Nanobody replacements against a bacterial thioredoxin domain-containing protein

The binder covers a patch of strands, loops and helices on a bacterial thioredoxin domain-containing protein. Hydrophobic side chains lie there among charged residues and exposed backbone groups.

Target sequence: MLKPNQTVPTLELPLTIDARFSLADQTPHTFTMLVFYRGKHCPICKKYLTEIGSKLGVITKRGINPFAISMDSPERAAVSHEEWETGDLPLAHSLTEDTAREWGLYISSGREGSEEPDVFSEPALFLIRPDGTLFFAQTQSAPFTRPSIDDLMDAVDFVVEKDYPARGNLT

Starting nanobody (VHH): QVQLQESGGGLVQPGGSLRLSCAASGFTDSLNYYRWYRQAPGEEREFVAFIRELIGLKNYADSVKGRFTISRDNGKNTLYLQMNSLKPEDTAVYFCVAGDSKNKRSWGQGTQVTVSS

A model of the two together, with the target as the first chain:
């Protein structure tokens, strides 16, 4: 389990827009926000990423650099990019199982007779400071529910205003 | 429609510097990322640099890392490529490219950079 105030693992992944994401290269004013999602097969993920895409202005106004990440193949991620109304939200793909486990994600096997891939990660949201240390982590073992983006933005406003410390920091 | 016009190319000695500009006009509101490509005679186009400034995302080809810097001026709708420590192998026609959220790309006409003694 990743602990707040500790340095997070490295992460470098291709994007659907023929560019690369490198966490080490991120210099957000406030946080890099990583939104791990299940993949193209997940309609709840589509709804959530569509909401994030519609709120990119609200998110980036607060100095937050958002990225959505899945274990999907380039081809499956490209379909989501084309068909999901995620706007300017960058979609990273080809997350490996080893890297997903290093980040502490839950991993599921595909259900027989479904559109699920053989292996994929379950949802998570991380806020990472410019120095690469963890501020906020939420992981979950099931596809249901997601952090409210509006609640998260209100929380970031409070954190910035009060210089509020990361919680859950004891190892 | 988006129109892109590069400028700032020319002849420079090895070790010198140049700053390329790319002015964008037309329907620029839908643009969300920019690239520089280059093409030497008889060669295929080669990626040079990428920027998506809204989220601070920049990429560089390994051959130019540490020497070239991509940047943007939203107030002037202008993309820049600062090229330092130029080498003969940097000789090429340089193109700017702009893309929208659906990866639809617009290309400029190109500007020649020649690095020679």
């Amino acid at each position: 389990m990743l602990k707040p105030n500790q340095t997070v693992p490295t992460l470098e992944l291709p994007l659907t827009i023929d560019a690369r994401f490198s966490l080490a290269d991120q210099t957000p004013h406030t946080f890099t926000m990583l939104v791990f999602y299940r993949g193209k097969h997940c309609p709840i993920c589509k709804k959530y990423l569509t909401e994030i895409g519609s709120k990119l202005g609200v998110i980036t106004k607060r100095g937050i650099n958002p990225f959505a990440i899945s274990m999907d193949s380039p081809e499956r991620a490209a379909v989501s990019h084309e068909e999901w109304e995620t706007g300017d939200l960058p979609l990273a793909h080809s997350l490996t199982e080893d890297t997903a486990r290093e980040w502490g994600l839950y991993i599921s096997s595909g259900r027989e007779g479904s559109e699920e891939p053989d292996v994929f990660s379950e949802p998570a949201l991380f806020l990472i400071r410019p120095d690469g240390t963890l501020f906020f982590a939420q992981t979950q073992s099931a596809p249901f529910t997601r952090p409210s983006i509006d609640d998260l933005m209100d929380a970031v406003d409070f954190v910035v205003e009060k210089d509020y410390p990361a919680r859950g920091n004891l190892t | 429609q988006v129109q892109l016009q590069e400028s700032g190319g020319g002849l420079v000695q090895p070790g010198g510097s140049l700053r390329l500009s790319c002015a964008a006009s037309g329907f620029t509101d839908s643009l969300n990322y920019y690239r520089w490509y280059r093409q030497a005679p008889g060669e295929e186009r080669e990626f040079v640099a990428f920027i998506r400034e809204l989220i601070g995302l920049k990429n560089y080809a390994d051959s130019v890392k540490g020497r070239f810097t991509i940047s943007r001026d939203n107030g002037k709708n202008t993309l820049y490529l600062q090229m330092n420590s130029l080498k003969p192998e940097d000789t090429a026609v340089y193109f700017c490219v702009a893309g929208d959220s659906k990866n639809k790309r617009s290309w400029g006409q190109g500007t020649q950079v020649t690095v020679s003694s």

Residues are numbered sequentially along each chain, not by an antibody scheme. At the start, the binder's CDR1 loop meets target I17, D18 and D88, CDR2 reaches from target R20 across F67 to P90, and CDR3 touches target I17, D18, H81 and E82. Every structure and outcome here comes from computer prediction, with nothing measured in the laboratory.

1. Q: What does N103D, in the binder's CDR3, do? A: It is predicted to be helpful. N103 rests against target I17, whereas D103 only grazes target D18, and binder R35 loses its hydrogen bond to the backbone of target I17. These contacts do not explain the gain. The variant becomes the working design.

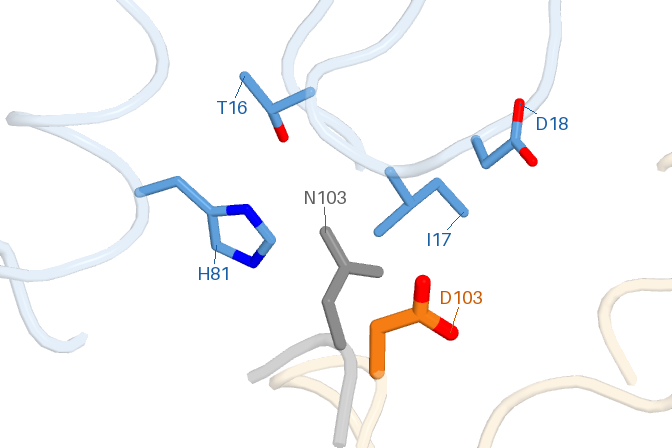
N103D beside target T16, I17, D18 and H81, with the old side chain in gray, the new one in orange and target residues in blue. In every panel, a dashed line is a polar contact in that particular model; only those that persist from model to model count as bonds in the text.

2. Q: How does R35S in CDR1 fare? A: Predicted affinity is far lower. R35 lies against target D18 and hydrogen bonds to its backbone. The variant cannot be placed reliably on the target, so its contacts are unknown, but serine is probably too short to span that gap. R35 stays.

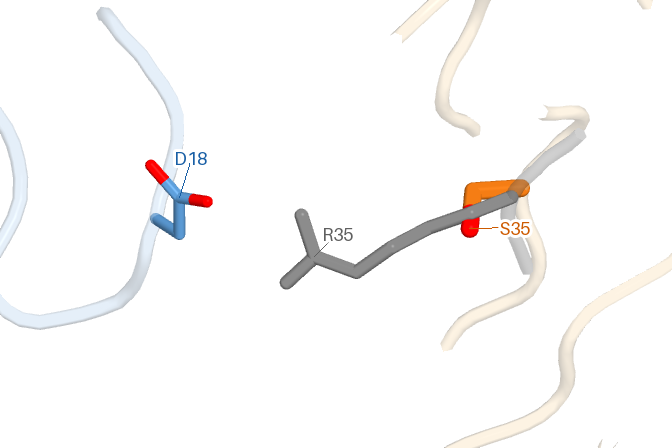
R35S with target D18.

3. Q: What follows from L57S in CDR2? A: Computed binding goes down sharply. L57 leans on the ring of target F67, and the serine variant has no dependable binding geometry. A small polar side chain would plausibly leave this hydrophobic spot uncovered. The working design keeps L57.

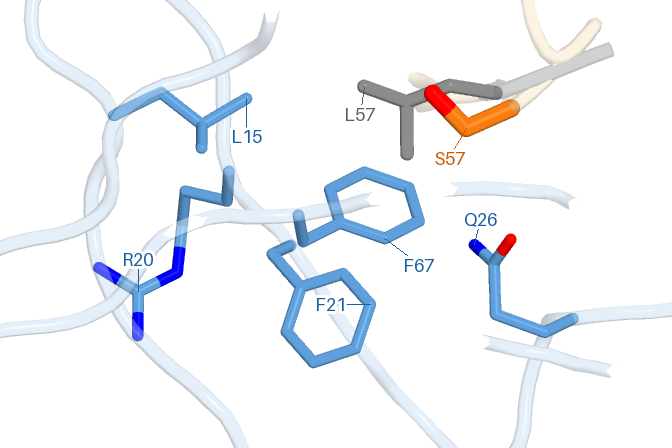
L57S, overlaid on the earlier design's pose, with target L15, R20, F21, Q26 and F67.

4. Q: What is the effect of F50P in CDR2? A: It is predicted to be very harmful. F50 covers target I17 and A19, while the variant's position on the target is uncertain. Proline removes the aromatic surface and a backbone hydrogen bond donor, so it may both undo that packing and distort the binder's strand. F50 is retained.

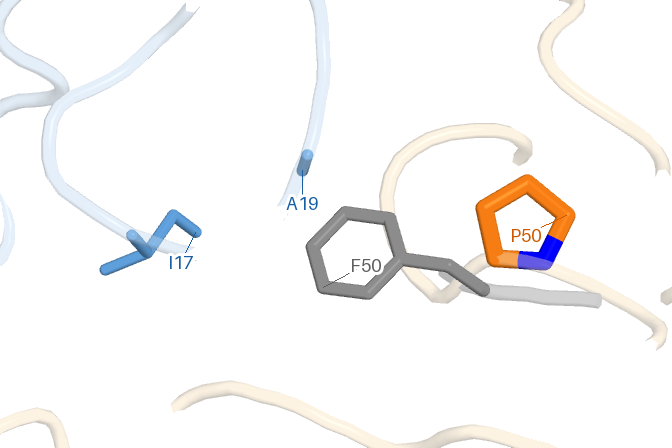
F50P, overlaid on the earlier design's pose, with target I17 and A19.

5. Q: How does L57R in CDR2 compare with the working design? A: The variant is expected to be a much weaker binder. No trustworthy arrangement emerges to show what replaces leucine's contact with target F67. Arginine has ample length but carries a charge, which suggests, together with serine, that nonpolar character matters here. It is set aside.

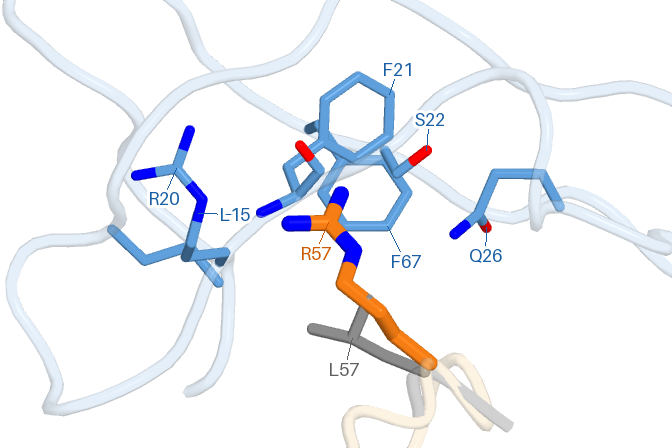
L57R, overlaid on the earlier design's pose, with target L15, R20, F21, S22, Q26 and F67.

6. Q: What happens with I55G/L57E, both in CDR2? A: The pair is predicted to be strongly deleterious. I55 sits against target F67 and P90, with its backbone hydrogen bonded to target N65, and L57 also touches F67. The variant's contacts are too uncertain to read. Both replacements remove hydrophobic surface, a likely cause, although their effects cannot be separated. Neither is kept.

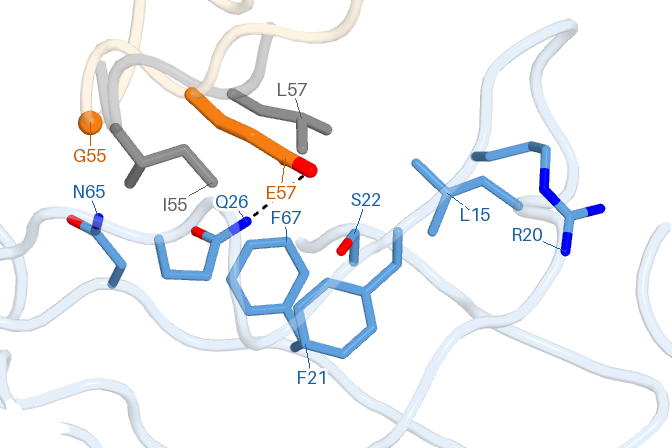
I55G/L57E with target L15, R20, F21, Q26, N65 and F67.

7. Q: What comes of Y33H/G56N, in CDR1 and CDR2? A: Predicted affinity is higher. H33 only brushes target I17, as Y33 does. G56 has no consistent partner, but N56 hydrogen bonds to target T27. Elsewhere, binder L54 gains contact with target L56, binder K102 bonds to the backbone of target W84, and binder D103 settles against target I17. The T27 bond may contribute, but neither replacement is tested alone. Both enter the working design.

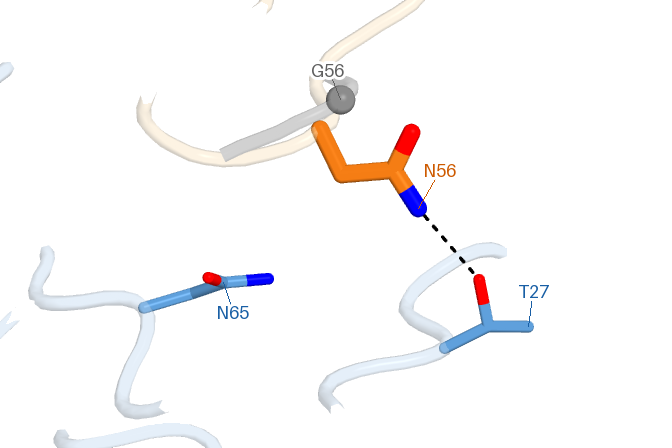
G56N with target T27 and N65.

8. Q: What does N59Q in CDR2 do? A: Computed binding goes down steeply. N59 lies along target R20 and hydrogen bonds to its backbone, whereas the glutamine variant finds no reliable placement. The amide group is the same, so the extra methylene may push it out of bonding position. N59 remains.

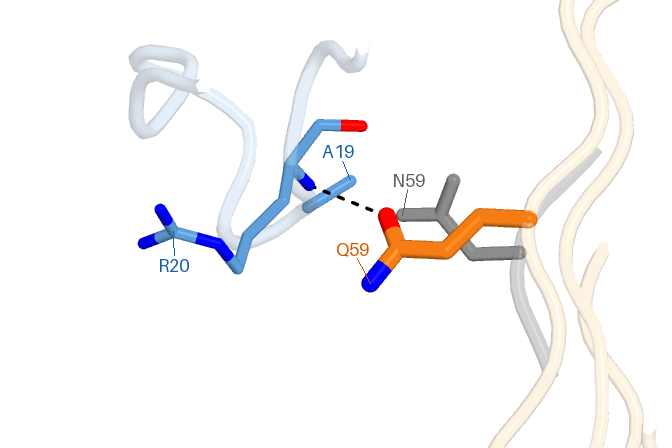
N59Q with target A19 and R20.

9. Q: How does N56F in CDR2 fare? A: It is predicted to be very harmful. The hydrogen bond from N56 to target T27 gives way to a ring resting on target N65. Binder I55 loses both its backbone bond and its packing with N65, and binder L54 loses contact with target L56. The bulky ring appears to displace its neighbors as well as removing a polar link. The working design keeps N56.

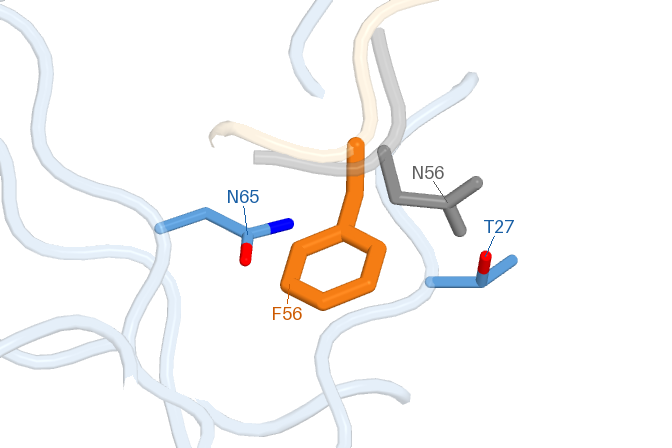
N56F with target T27 and N65.

10. Q: What is the effect of I55T in CDR2? A: Predicted affinity is lower. T55 preserves the backbone hydrogen bond to target N65 and the contacts with target F67 and P90, but no longer packs against N65. Binder N56 adds a bond to the backbone of target T27, apparently too little to compensate. A hydroxyl probably suits this largely nonpolar site poorly, and the variant is dropped.

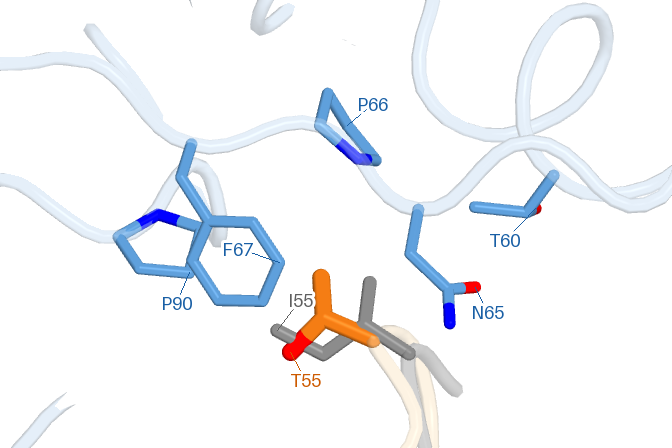
I55T with target T60, N65, P66, F67 and P90.

11. Q: What happens with R35K in CDR1? A: This variant is expected to be a far weaker binder. Lysine still hydrogen bonds to the backbone of target D18, and binder Y37 gains a bond to D18, but arginine's packing against that residue is gone. Positive charge alone seems insufficient, perhaps because arginine's broad, flat tip offers a bonding geometry that neither lysine nor serine can match. R35 stays.

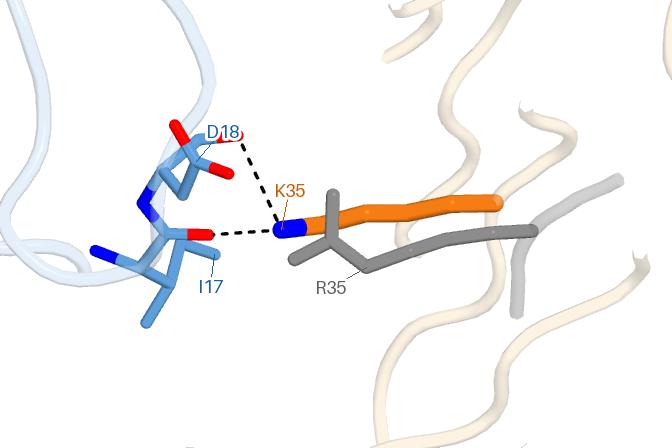
R35K with target I17 and D18.

12. Q: What follows from I55V in CDR2? A: Computed binding goes up. Like isoleucine, valine fits against target N65, F67 and P90 and holds the backbone bond to N65. Binder N56 gains hydrogen bonds from its own backbone to target Q26 and to the backbone of target T27. Valine is about threonine's size but nonpolar, so it may let the loop settle closer without burying a hydroxyl. V55 joins the working design.

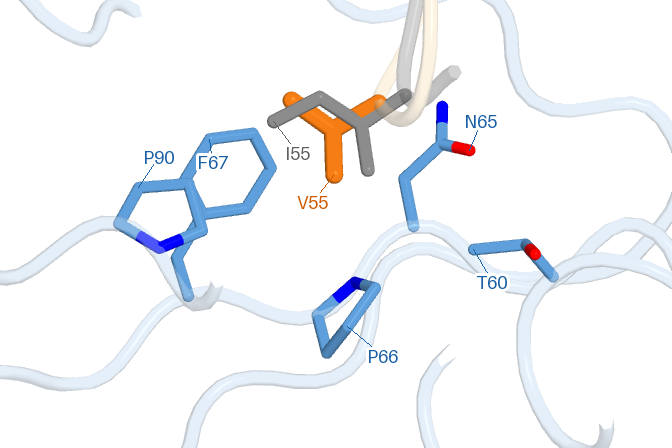
I55V with target T60, N65, P66, F67 and P90.

13. Q: What comes of L57H in CDR2? A: It is predicted to be highly deleterious. In the working design, L57 now makes only light contact with target L15, R20, F21, Q26 and F67. Histidine presses on F67 and bonds to the R20 backbone, but binder N56 loses bonds to target Q26 and T27, and binder R35 no longer packs against target D18. Leucine may therefore matter as a nonpolar shape that fits without disturbing its neighbors. It is retained.

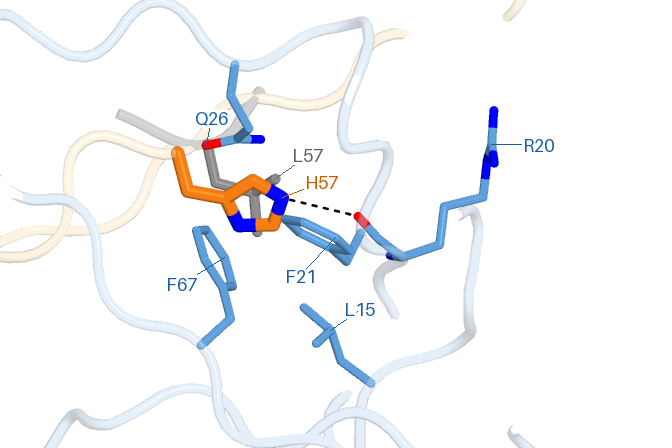
L57H with target L15, R20, F21, Q26 and F67.

14. Q: How does R105K in CDR3 fare? A: The replacement is predicted to be neutral. R105 only skims target D18 at this stage, and K105 has no lasting contact with the target, so there seems little to lose. The working design is unchanged.

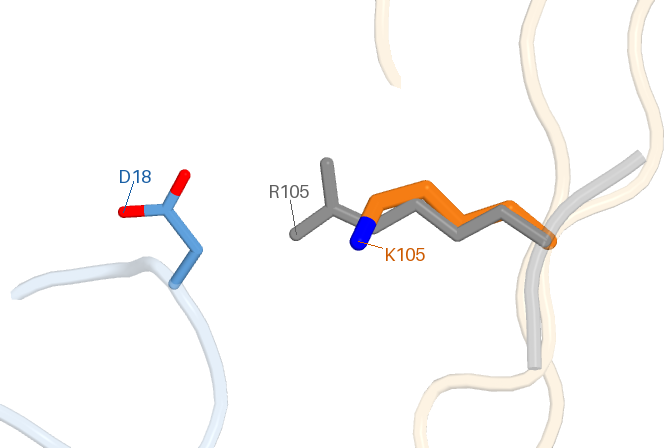
R105K with target D18.

15. Q: What does R52M in CDR2 do? A: It is predicted to be beneficial. Methionine gives up arginine's hydrogen bond to the backbone of target D88 but still lies against target D88 and P90. Binder R35 regains its bond to the backbone of target I17 while losing its packing against target D18. An uncharged, flexible chain may be easier to bury beside proline. M52 is carried forward.

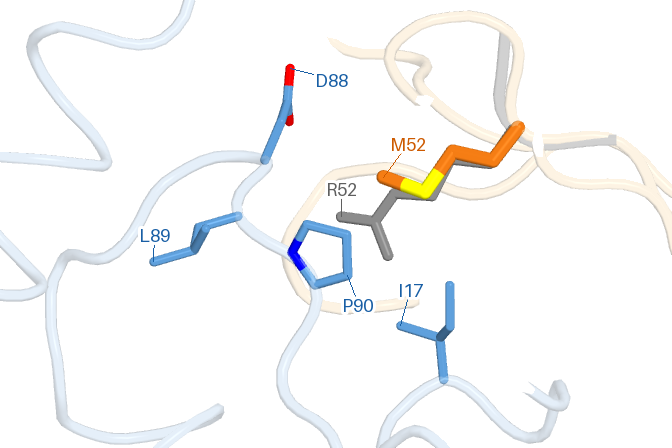
R52M with target I17, D88, L89 and P90.

The best design overall carries Y33H/R52M/I55V/G56N/N103D. Its predicted affinity is far higher than that of the starting nanobody, and its interface is modelled with confidence.

Final sequence: QVQLQESGGGLVQPGGSLRLSCAASGFTDSLNHYRWYRQAPGEEREFVAFIMELVNLKNYADSVKGRFTISRDNGKNTLYLQMNSLKPEDTAVYFCVAGDSKDKRSWGQGTQVTVSS

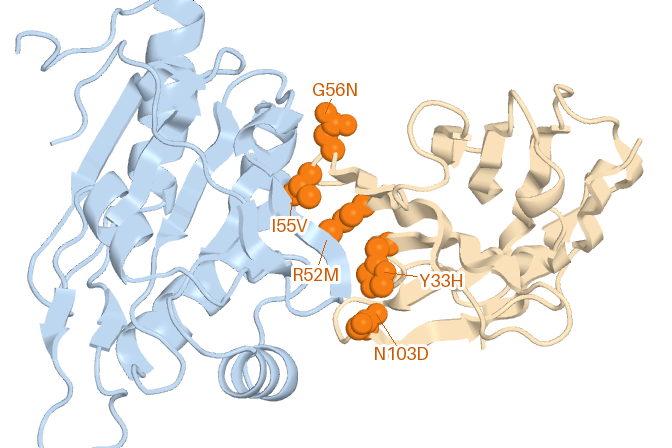
The whole final complex, with the target in pale blue, the binder in pale orange and side chains that differ from the start as orange spheres.

Against this target, the predictions favor nonpolar CDR2 side chains around target F67 and P90: methionine at binder position 52, a compact valine at 55 and leucine at 57. They also favor keeping the aromatic binder F50 over target I17 and A19.

Around that packing, they favor closely fitted hydrogen bonds, many to the target's backbone. These come from binder R35 to target I17 and D18, binder N59 to target R20, and binder N56, which arrives together with H33, to target Q26 and T27. Aspartate is preferred to asparagine at binder position 103 for no evident reason, and position 105 accepts arginine or lysine. Binder N32, L54, S101 and K102 also touch the target, but no variant tests them.

The predictions argue against polar or charged side chains at binder positions 55 and 57, proline at 50 and a bulky ring at 56. They also disfavor serine at 35, and even the conservative R35K and N59Q.